Fitting a minibinder to an invasion-associated locus B family protein

How does a small protein grip a patch of leucines, valines, prolines and cysteines? These side chains offer little for hydrogen bonding, so a binder has to match their shape and seek polar partners largely in the backbone. Such a patch, flanked by arginines, lies across the strands and loops of our target, an invasion-associated locus B family protein from Pseudomonadota.

Target sequence: MSCDMLPGASEEQCALIQNVTAEDQPNVALSVIVLKTADQQARLLRVLAPLGVLLPNGLGLNIDGEDQGRVAFVRCLPNGCVAEVVMDDELIEKLSNGDTGIFIVFRTPEEGIGIPISLSGFAEGFEALP

Starting binder, 83 residues long: GRYVYDAEDFDVEDFYRLAREFIPEPDVWMYAFEQDGKVYFLAHAKRGVVLIYFDDNGRLVFIPRRGSAADVLREEGLNFHPR

The two are predicted to dock like this:
């Protein structure tokens, strides 16, 4: 869990952060970020993905072999494209009870690259987020 | 064509909207890439291409073409090639 106090803010922002790379492609890296919004109205999954991937396919997510759908890209910055979704209770439960997540980026419609992430500690870390 | 607009904001949905309006084909490949610290949006299909980026003055540059993505990228001095 990583926390920081924004200038002029009355509350500290905390997030769970995991940085991962594809096993056989070290230039394919993700930053996976989980946070609760300051107004406590939303629980966000935010992923910074590399540039140069197909955008309309979005970012695929698989948990323990089970497809969870796609996380849509919302903006692109010089250091990557951001995919973001508001998590519902079902997705949070799957992340909390799962062992391995896999994010899938697409270079072409036929070529997906899976990047595994560890779900160990997610339940505890997510509960601890303010 | 090559068009320049004032734009306050430009997200991925804006890119999709502009690309789909100009390239009505179903097999459109849409990417974002970086060169020299600038982000470029590229949509291309068999007979259409759209390149979009912000210039040094923060204005939106919109380049629709009927040709290939390679030609447009070469004209703009860009080295991107999807693998």
């Amino acid at each position: 869990m990583s926390c920081d106090m924004l200038p002029g803010a009355s509350e500290e922002q905390c997030a769970l952060i995991q940085n991962v790379t594809a096993e056989d492609q070290p230039n394919v890296a993700l930053s996976v970020i989980v946070l609760k919004t300051a107004d406590q109205q939303a629980r966000l999954l935010r992923v910074l993905a590399p540039l140069g991937v197909l955008l309309p396919n979005g970012l695929g997510l698989n948990i323990d072999g089970e497809d969870q759908g796609r996380v849509a890209f919302v903006r692109c910055l010089p250091n990557g494209c951001v995919a973001e979704v508001v998590m519902d209770d079902e997705l949070i439960e799957k992340l909390s009870n799962g062992d391995t997540g896999i994010f899938i980026v697409f270079r072409t419609p036929e070529e997906g690259i899976g990047i595994p992430i560890s779900l160990s500690g997610f339940a505890e870390g997510f509960e601890a987020l303010p | 064509g090559r068009y320049v607009y004032d734009a306050e904001d430009f997200d991925v949905e804006d890119f999709y909207r502009l690309a789909r309006e100009f390239i009505p084909e179903p097999d459109v490949w849409m990417y974002a890439f970086e060169q020299d610290g600038k982000v470029y949006f590229l949509a291309h299909a068999k007979r259409g291409v759209v390149l979009i980026y912000f210039d040094d003055n923060g204005r939106l540059v919109f380049i629709p073409r009927r040709g290939s993505a390679a030609d447009v990228l070469r004209e703009e001095g860009l080295n991107f090639h999807p693998r």

Each trial mutates the best design so far and is compared with it. All structures and changes in binding here come from computation, not measurement.

What does E34I do in the binder's first strand, where Glu34 rests against target Leu51 and Pro78? Predicted affinity decreases sharply, and no reliable bound structure emerges. Although both neighbors are nonpolar, a stiff, branched isoleucine may fit poorly beside them.

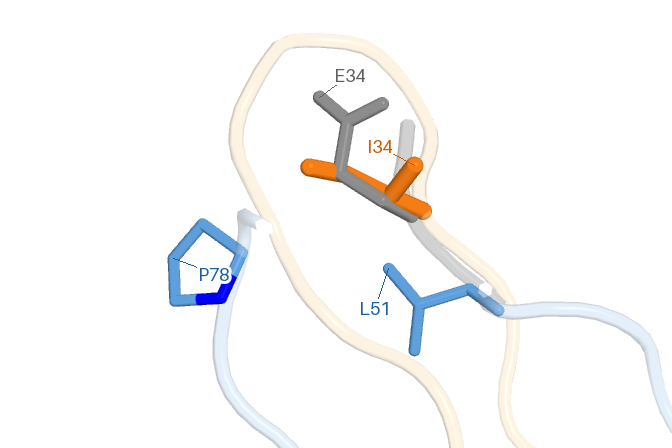
E34I beside target Leu51 and Pro78, with the old side chain in gray, the new one in orange and target residues in blue. Dashes in these pictures mark polar contacts in a single prediction; the discussion ignores those that don't recur across predictions.

Binder Ala32 shares a backbone hydrogen bond with target Gly52 and touches Cys76, so what follows from A32G? The variant is a far poorer predicted binder and cannot be placed with confidence. The missing methyl group may leave a gap, and glycine may loosen the strand.

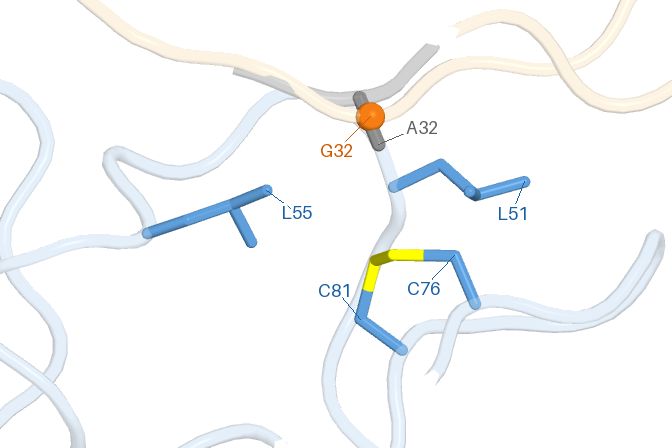
A32G among target Leu51, Leu55, Cys76 and Cys81.

How about D11T with V39L, where binder Asp11 grazes target Val74 and binder Val39, in the second strand, meets target Leu77 and Pro78? Predicted binding is improved, and both mutations are kept. Thr11 brushes target Val74 and Arg75, Leu39 lies against target Leu51, Cys76 and Leu77, and binder Glu8 gains a backbone hydrogen bond to target Arg75. The longer leucine may fill this nonpolar patch better, but either mutation could be responsible.

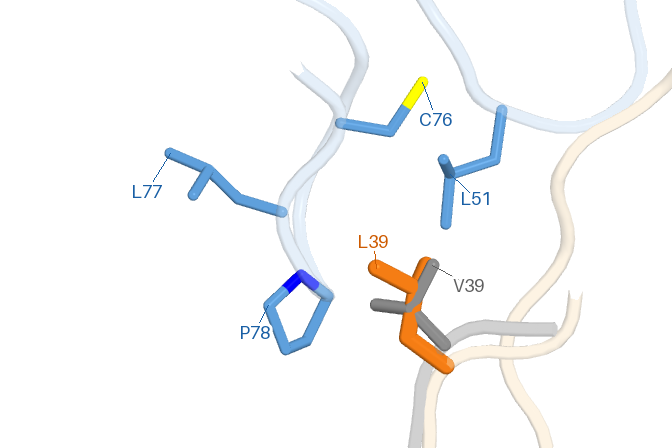
V39L with target Leu51, Cys76, Leu77 and Pro78.

What if A32I enlarges the binder alanine next to target Gly52 and Cys76? This is expected to be a much weaker binder. Its position on the target is uncertain, perhaps because isoleucine needs more room than the closely paired backbones allow.

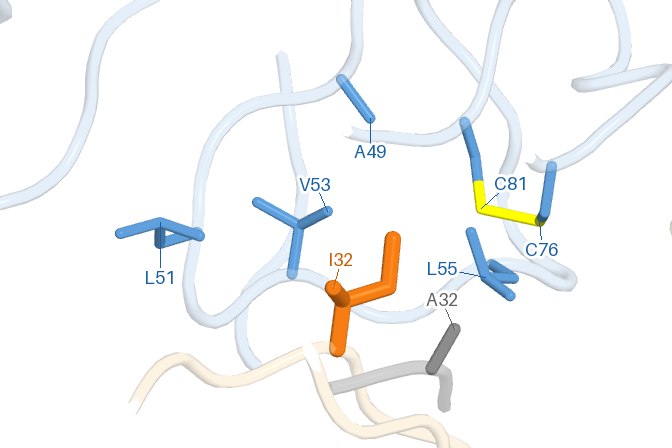
A32I among target Leu51, Val53, Leu55, Cys76 and Cys81.

Binder Phe41, in the second strand, contacts target Cys76, and binder Phe80, in a loop, covers target Gly52. What comes of F41I with F80N? Predicted binding is greatly reduced, with no dependable model of the complex. Losing either ring could disturb the interface or the binder's own fold.

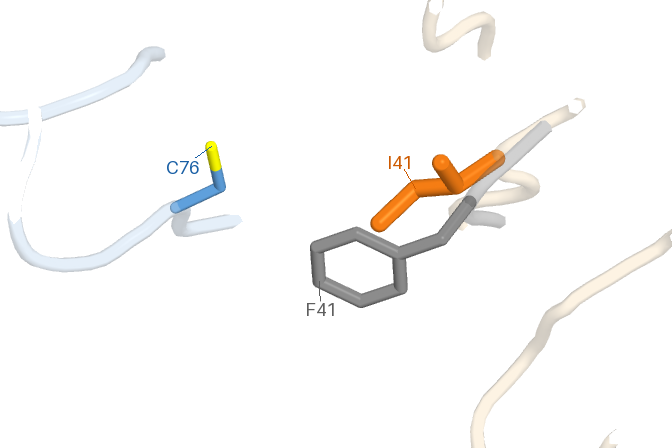
F41I near target Cys76, with the variant overlaid on the earlier design's pose.

What happens with G48R, at a third-strand glycine that has no lasting contact with the target? Predicted affinity increases, and the mutation is carried forward. Arg48 has no lasting contact either. Elsewhere, binder Met30 gains packing against target Leu55, while binder Tyr16 loses its contacts with target Leu55 and Pro56. These shifts do not explain the gain.

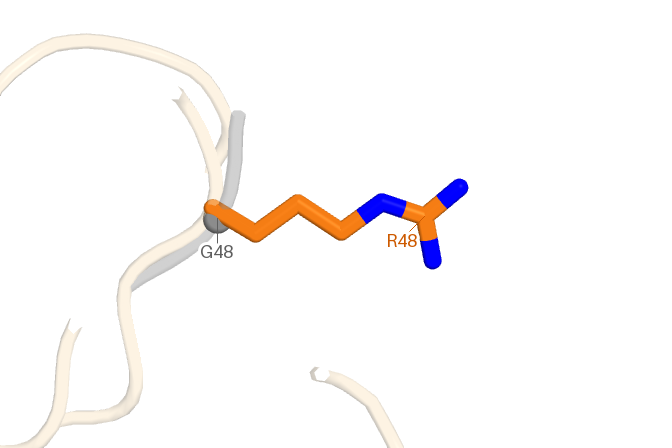
G48R, with no target residue near enough to be drawn.

Binder Val12, in the first helix, touches target Leu55, Phe73, Val74 and Arg75, while binder Trp29, in the first strand, spans target Leu54, Thr108 and Pro109. What if V12W and W29V swap them? The swap is predicted to diminish binding severely. Trp12 keeps the backbone hydrogen bond to target Val74 but trades Phe73 and Arg75 for Pro56, and Val29 reaches only target Leu54. One side chain may be too large for its place, or the other too small.

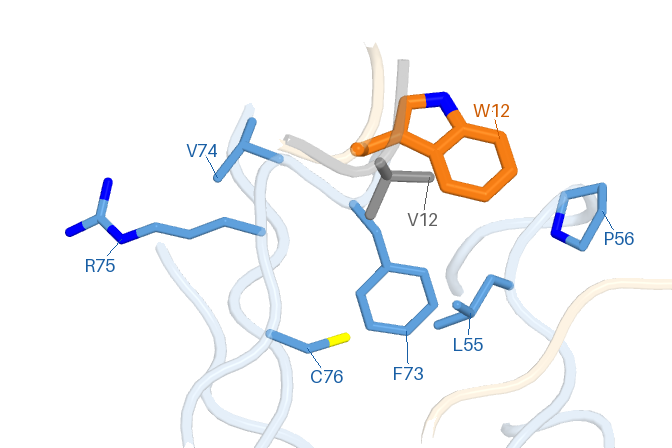
V12W with target Leu55, Pro56, Phe73, Val74 and Arg75.

How does A32Q fare, putting a flexible, polar side chain where alanine meets target Gly52 and Cys76? Predicted affinity decreases steeply, and no convincing complex is found. Flexibility probably cannot make up for the extra bulk.

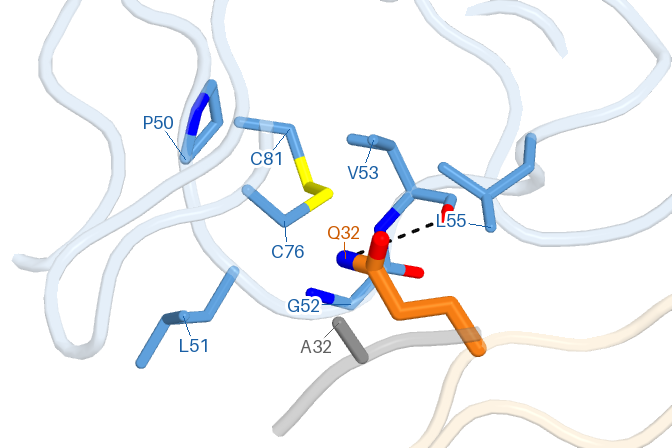
A32Q among target Leu51, Gly52, Val53, Leu55 and Cys76.

Binder Tyr31 lies along target Gly52, Val53 and Leu54 and hydrogen bonds to the backbone of target Arg107. What does Y31R bring? It gives a much poorer predicted binder. Arg31 follows the same loop but lacks that hydrogen bond, and binder Phe80 leaves target Gly52, although binder Tyr16 regains target Leu55. Tyrosine's flat ring and hydroxyl seem to suit a spot where one residue links two target segments.

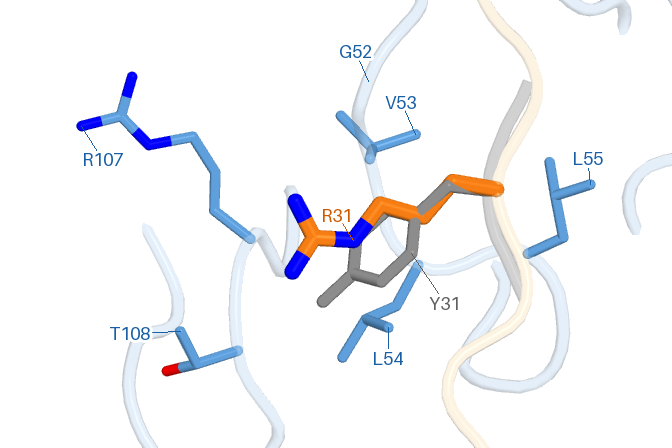
Y31R with target Gly52, Val53, Leu54 and Arg107.

What about W29Y, at the tryptophan on target Leu54, Thr108 and Pro109, together with F62V, at a fourth-strand position without steady target contact? Predicted binding is essentially unchanged, and the pair is not adopted. Tyr29 retains target Leu54 and Pro109, while Val62 gains no contact. Another aromatic ring can apparently do much of the tryptophan's work.

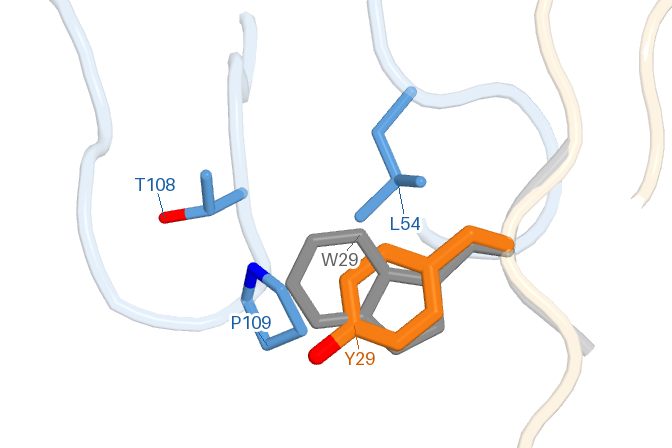
W29Y against target Leu54, Thr108 and Pro109.

And if F62V, outside the interface, comes with R83H, at the binder's terminal arginine that skims target Thr108? This is expected to be a stronger binder, and it becomes the best design so far. His83 settles against target Arg107 and Thr108, and binder Tyr16 recovers target Leu55 and Pro56. A mostly neutral histidine may sit more easily beside Arg107 than another positive charge does, though a contribution from Val62 cannot be excluded.

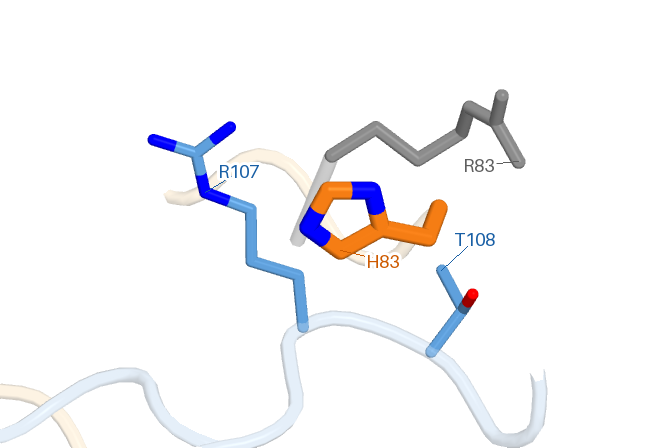
R83H beside target Arg107 and Thr108, with the old binder overlaid on the new pose.

Binder Met30 pairs its backbone with target Leu55 and touches Pro56, and binder His83 now meets target Arg107 and Thr108. What do M30I and H83D do? Together they are predicted to diminish binding greatly. Ile30 keeps the methionine's contacts and adds packing on target Leu55, which binder Phe15 loses, while Asp83 only grazes target Arg107. Either the rearrangement around Leu55 or the missing histidine ring could be the cause.

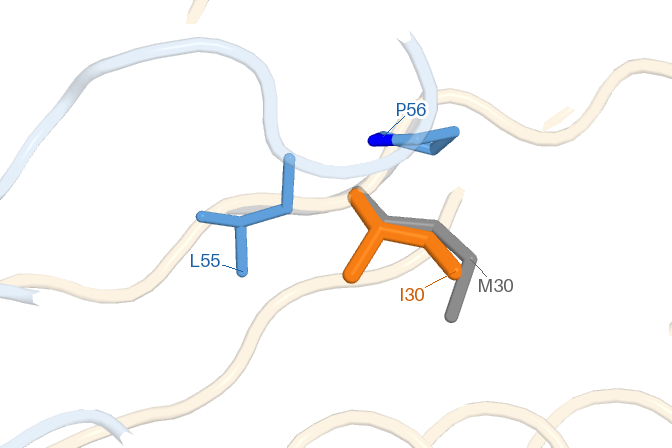
M30I with target Leu55 and Pro56.

What results from V12L with F80D, changing the valine on target Phe73, Val74 and Arg75 and the ring over target Gly52? Predicted binding is strongly reduced. Leu12 adds target Cys76 but loses the backbone hydrogen bond to Val74, and Asp80 makes no steady contact. Binder Tyr31 also loses target Val53, Leu54 and Arg107, though binder His83 picks up a hydrogen bond to the Arg107 backbone. One or both mutations may shift the way the binder sits.

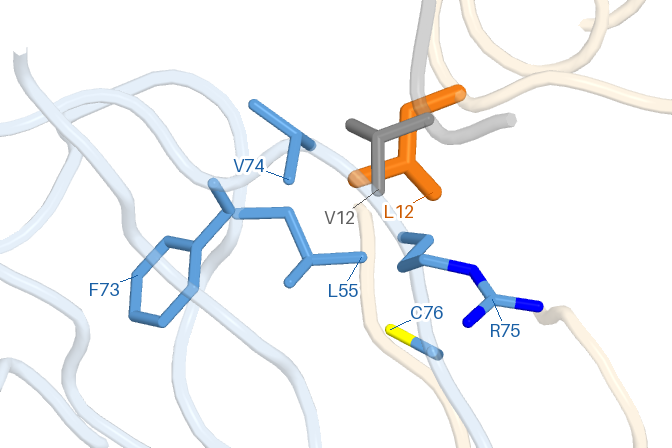
V12L with target Phe73, Val74, Arg75 and Cys76.

How do V12A and Y31L fare, trimming that same valine and replacing the tyrosine that links target Gly52 through Leu54 with Arg107? The result is a far poorer predicted binder, with no trustworthy placement. Both side chains offer less surface and leucine has no hydroxyl, any of which might matter.

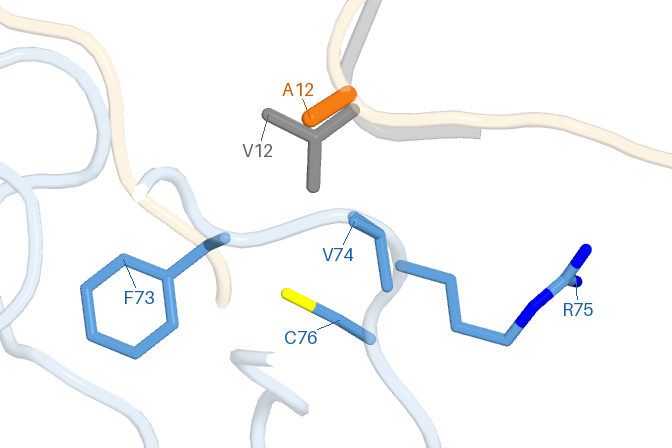
V12A beside target Phe73, Val74, Arg75 and Cys76.

Binder Glu34 now only brushes target Leu51 and Pro78, so what does E34A do? Predicted affinity stays about the same, and glutamate is retained. Ala34 touches the same pair just as lightly. The charge seems dispensable, which suggests that isoleucine's shape was the earlier problem, although that trial began from a different design.

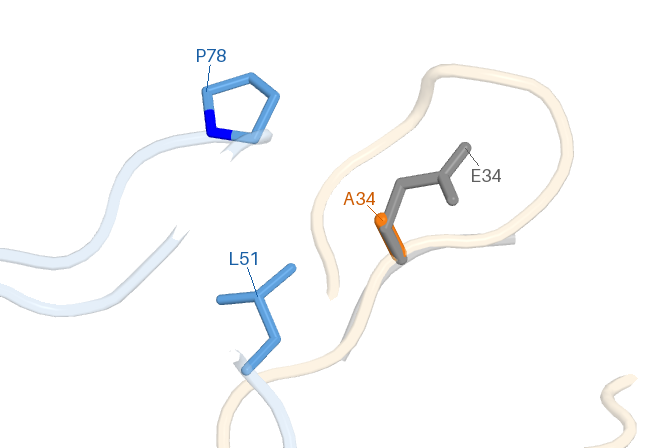
E34A near target Leu51 and Pro78.

What of A32Y with F33M, where binder Ala32 meets target Gly52 and Cys76 and binder Phe33 just reaches target Leu51? Predicted affinity decreases greatly, and the bound arrangement is uncertain. Crowding by tyrosine would agree with the single mutations of Ala32, though the methionine's part is unknown.

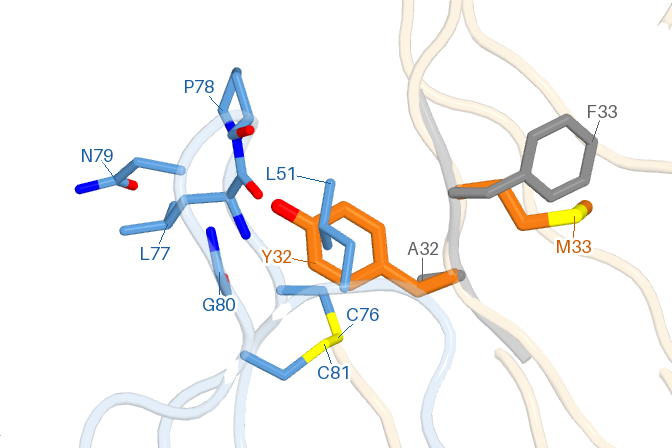
A32Y and F33M near target Leu51, Cys76, Leu77 and Pro78, with the variant overlaid on the earlier design's pose.

What happens when V28W, at a loop valine lightly touching target Pro56, accompanies A32R, at the alanine by target Gly52 and Cys76? This variant is expected to be a far weaker binder and yields no reliable complex. Arginine probably lacks room, and the tryptophan may add trouble of its own.

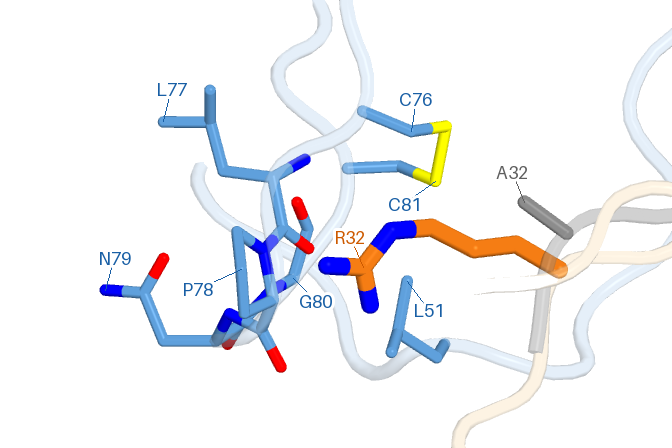
A32R near target Leu51, Cys76 and Cys81, with the variant overlaid on the earlier design's pose.

How does H83E turn out, placing a negative charge where histidine lies against target Arg107 and Thr108? Predicted binding is reduced. Glu83 only skims Thr108, and no salt bridge to Arg107 appears. The ring's packing seems to be worth more here than an opposite charge.

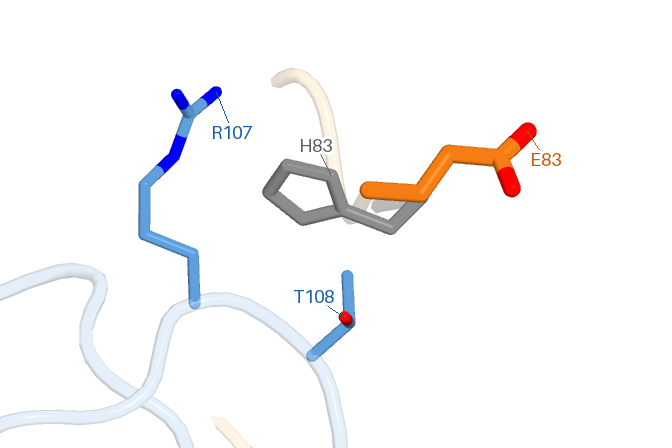
H83E beside target Arg107 and Thr108.

What do V12T and Y31E do, at the valine on target Phe73 through Arg75 and the tyrosine joining target Gly52 through Leu54 to Arg107? They are predicted to diminish binding sharply, leaving no credible bound structure. Burying a new hydroxyl or a charge may be costly, but the two effects cannot be separated.

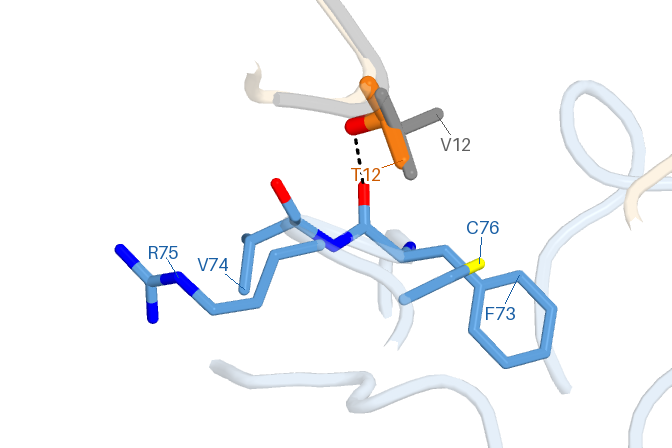
V12T with target Phe73, Val74, Arg75 and Cys76.

The best design of the series carries D11T, V39L, G48R, F62V and R83H. It is a far better predicted binder than the start, and its interface is modelled with confidence.

Its sequence: GRYVYDAEDFTVEDFYRLAREFIPEPDVWMYAFEQDGKLYFLAHAKRRVVLIYFDDNGRLVVIPRRGSAADVLREEGLNFHPH

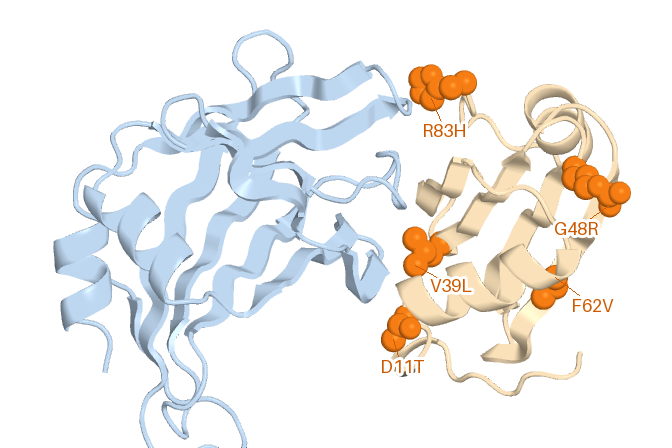
The whole final complex, with the target in pale blue, the binder in pale orange and side chains that differ from the start as orange spheres.

What, then, does this target want? The predictions favor a binder strand that hydrogen bonds, through the backbones of Met30 and Ala32, to target Leu55 and Gly52. Along that strand they favor alanine at 32, tyrosine at 31 to reach the backbone of target Arg107, and probably an aromatic ring at 29 over target Pro109.

Around the strand, the favored design sets Val12 against target Phe73 through Arg75, Phe15 and Tyr16 against target Leu55, Leu39 against target Leu51 and Leu77, Phe41 against target Cys76, and Phe80 over target Gly52. These largely nonpolar side chains appear to suit the site, though none was varied alone. At binder position 83, histidine is preferred to an acid beside target Arg107 and Thr108.

The predictions argue against shrinking or enlarging binder Ala32, replacing Tyr31, or putting isoleucine at 34, where alanine is tolerated. Less directly, they also argue against altering binder Val12 or giving up the rings of Phe41 and Phe80.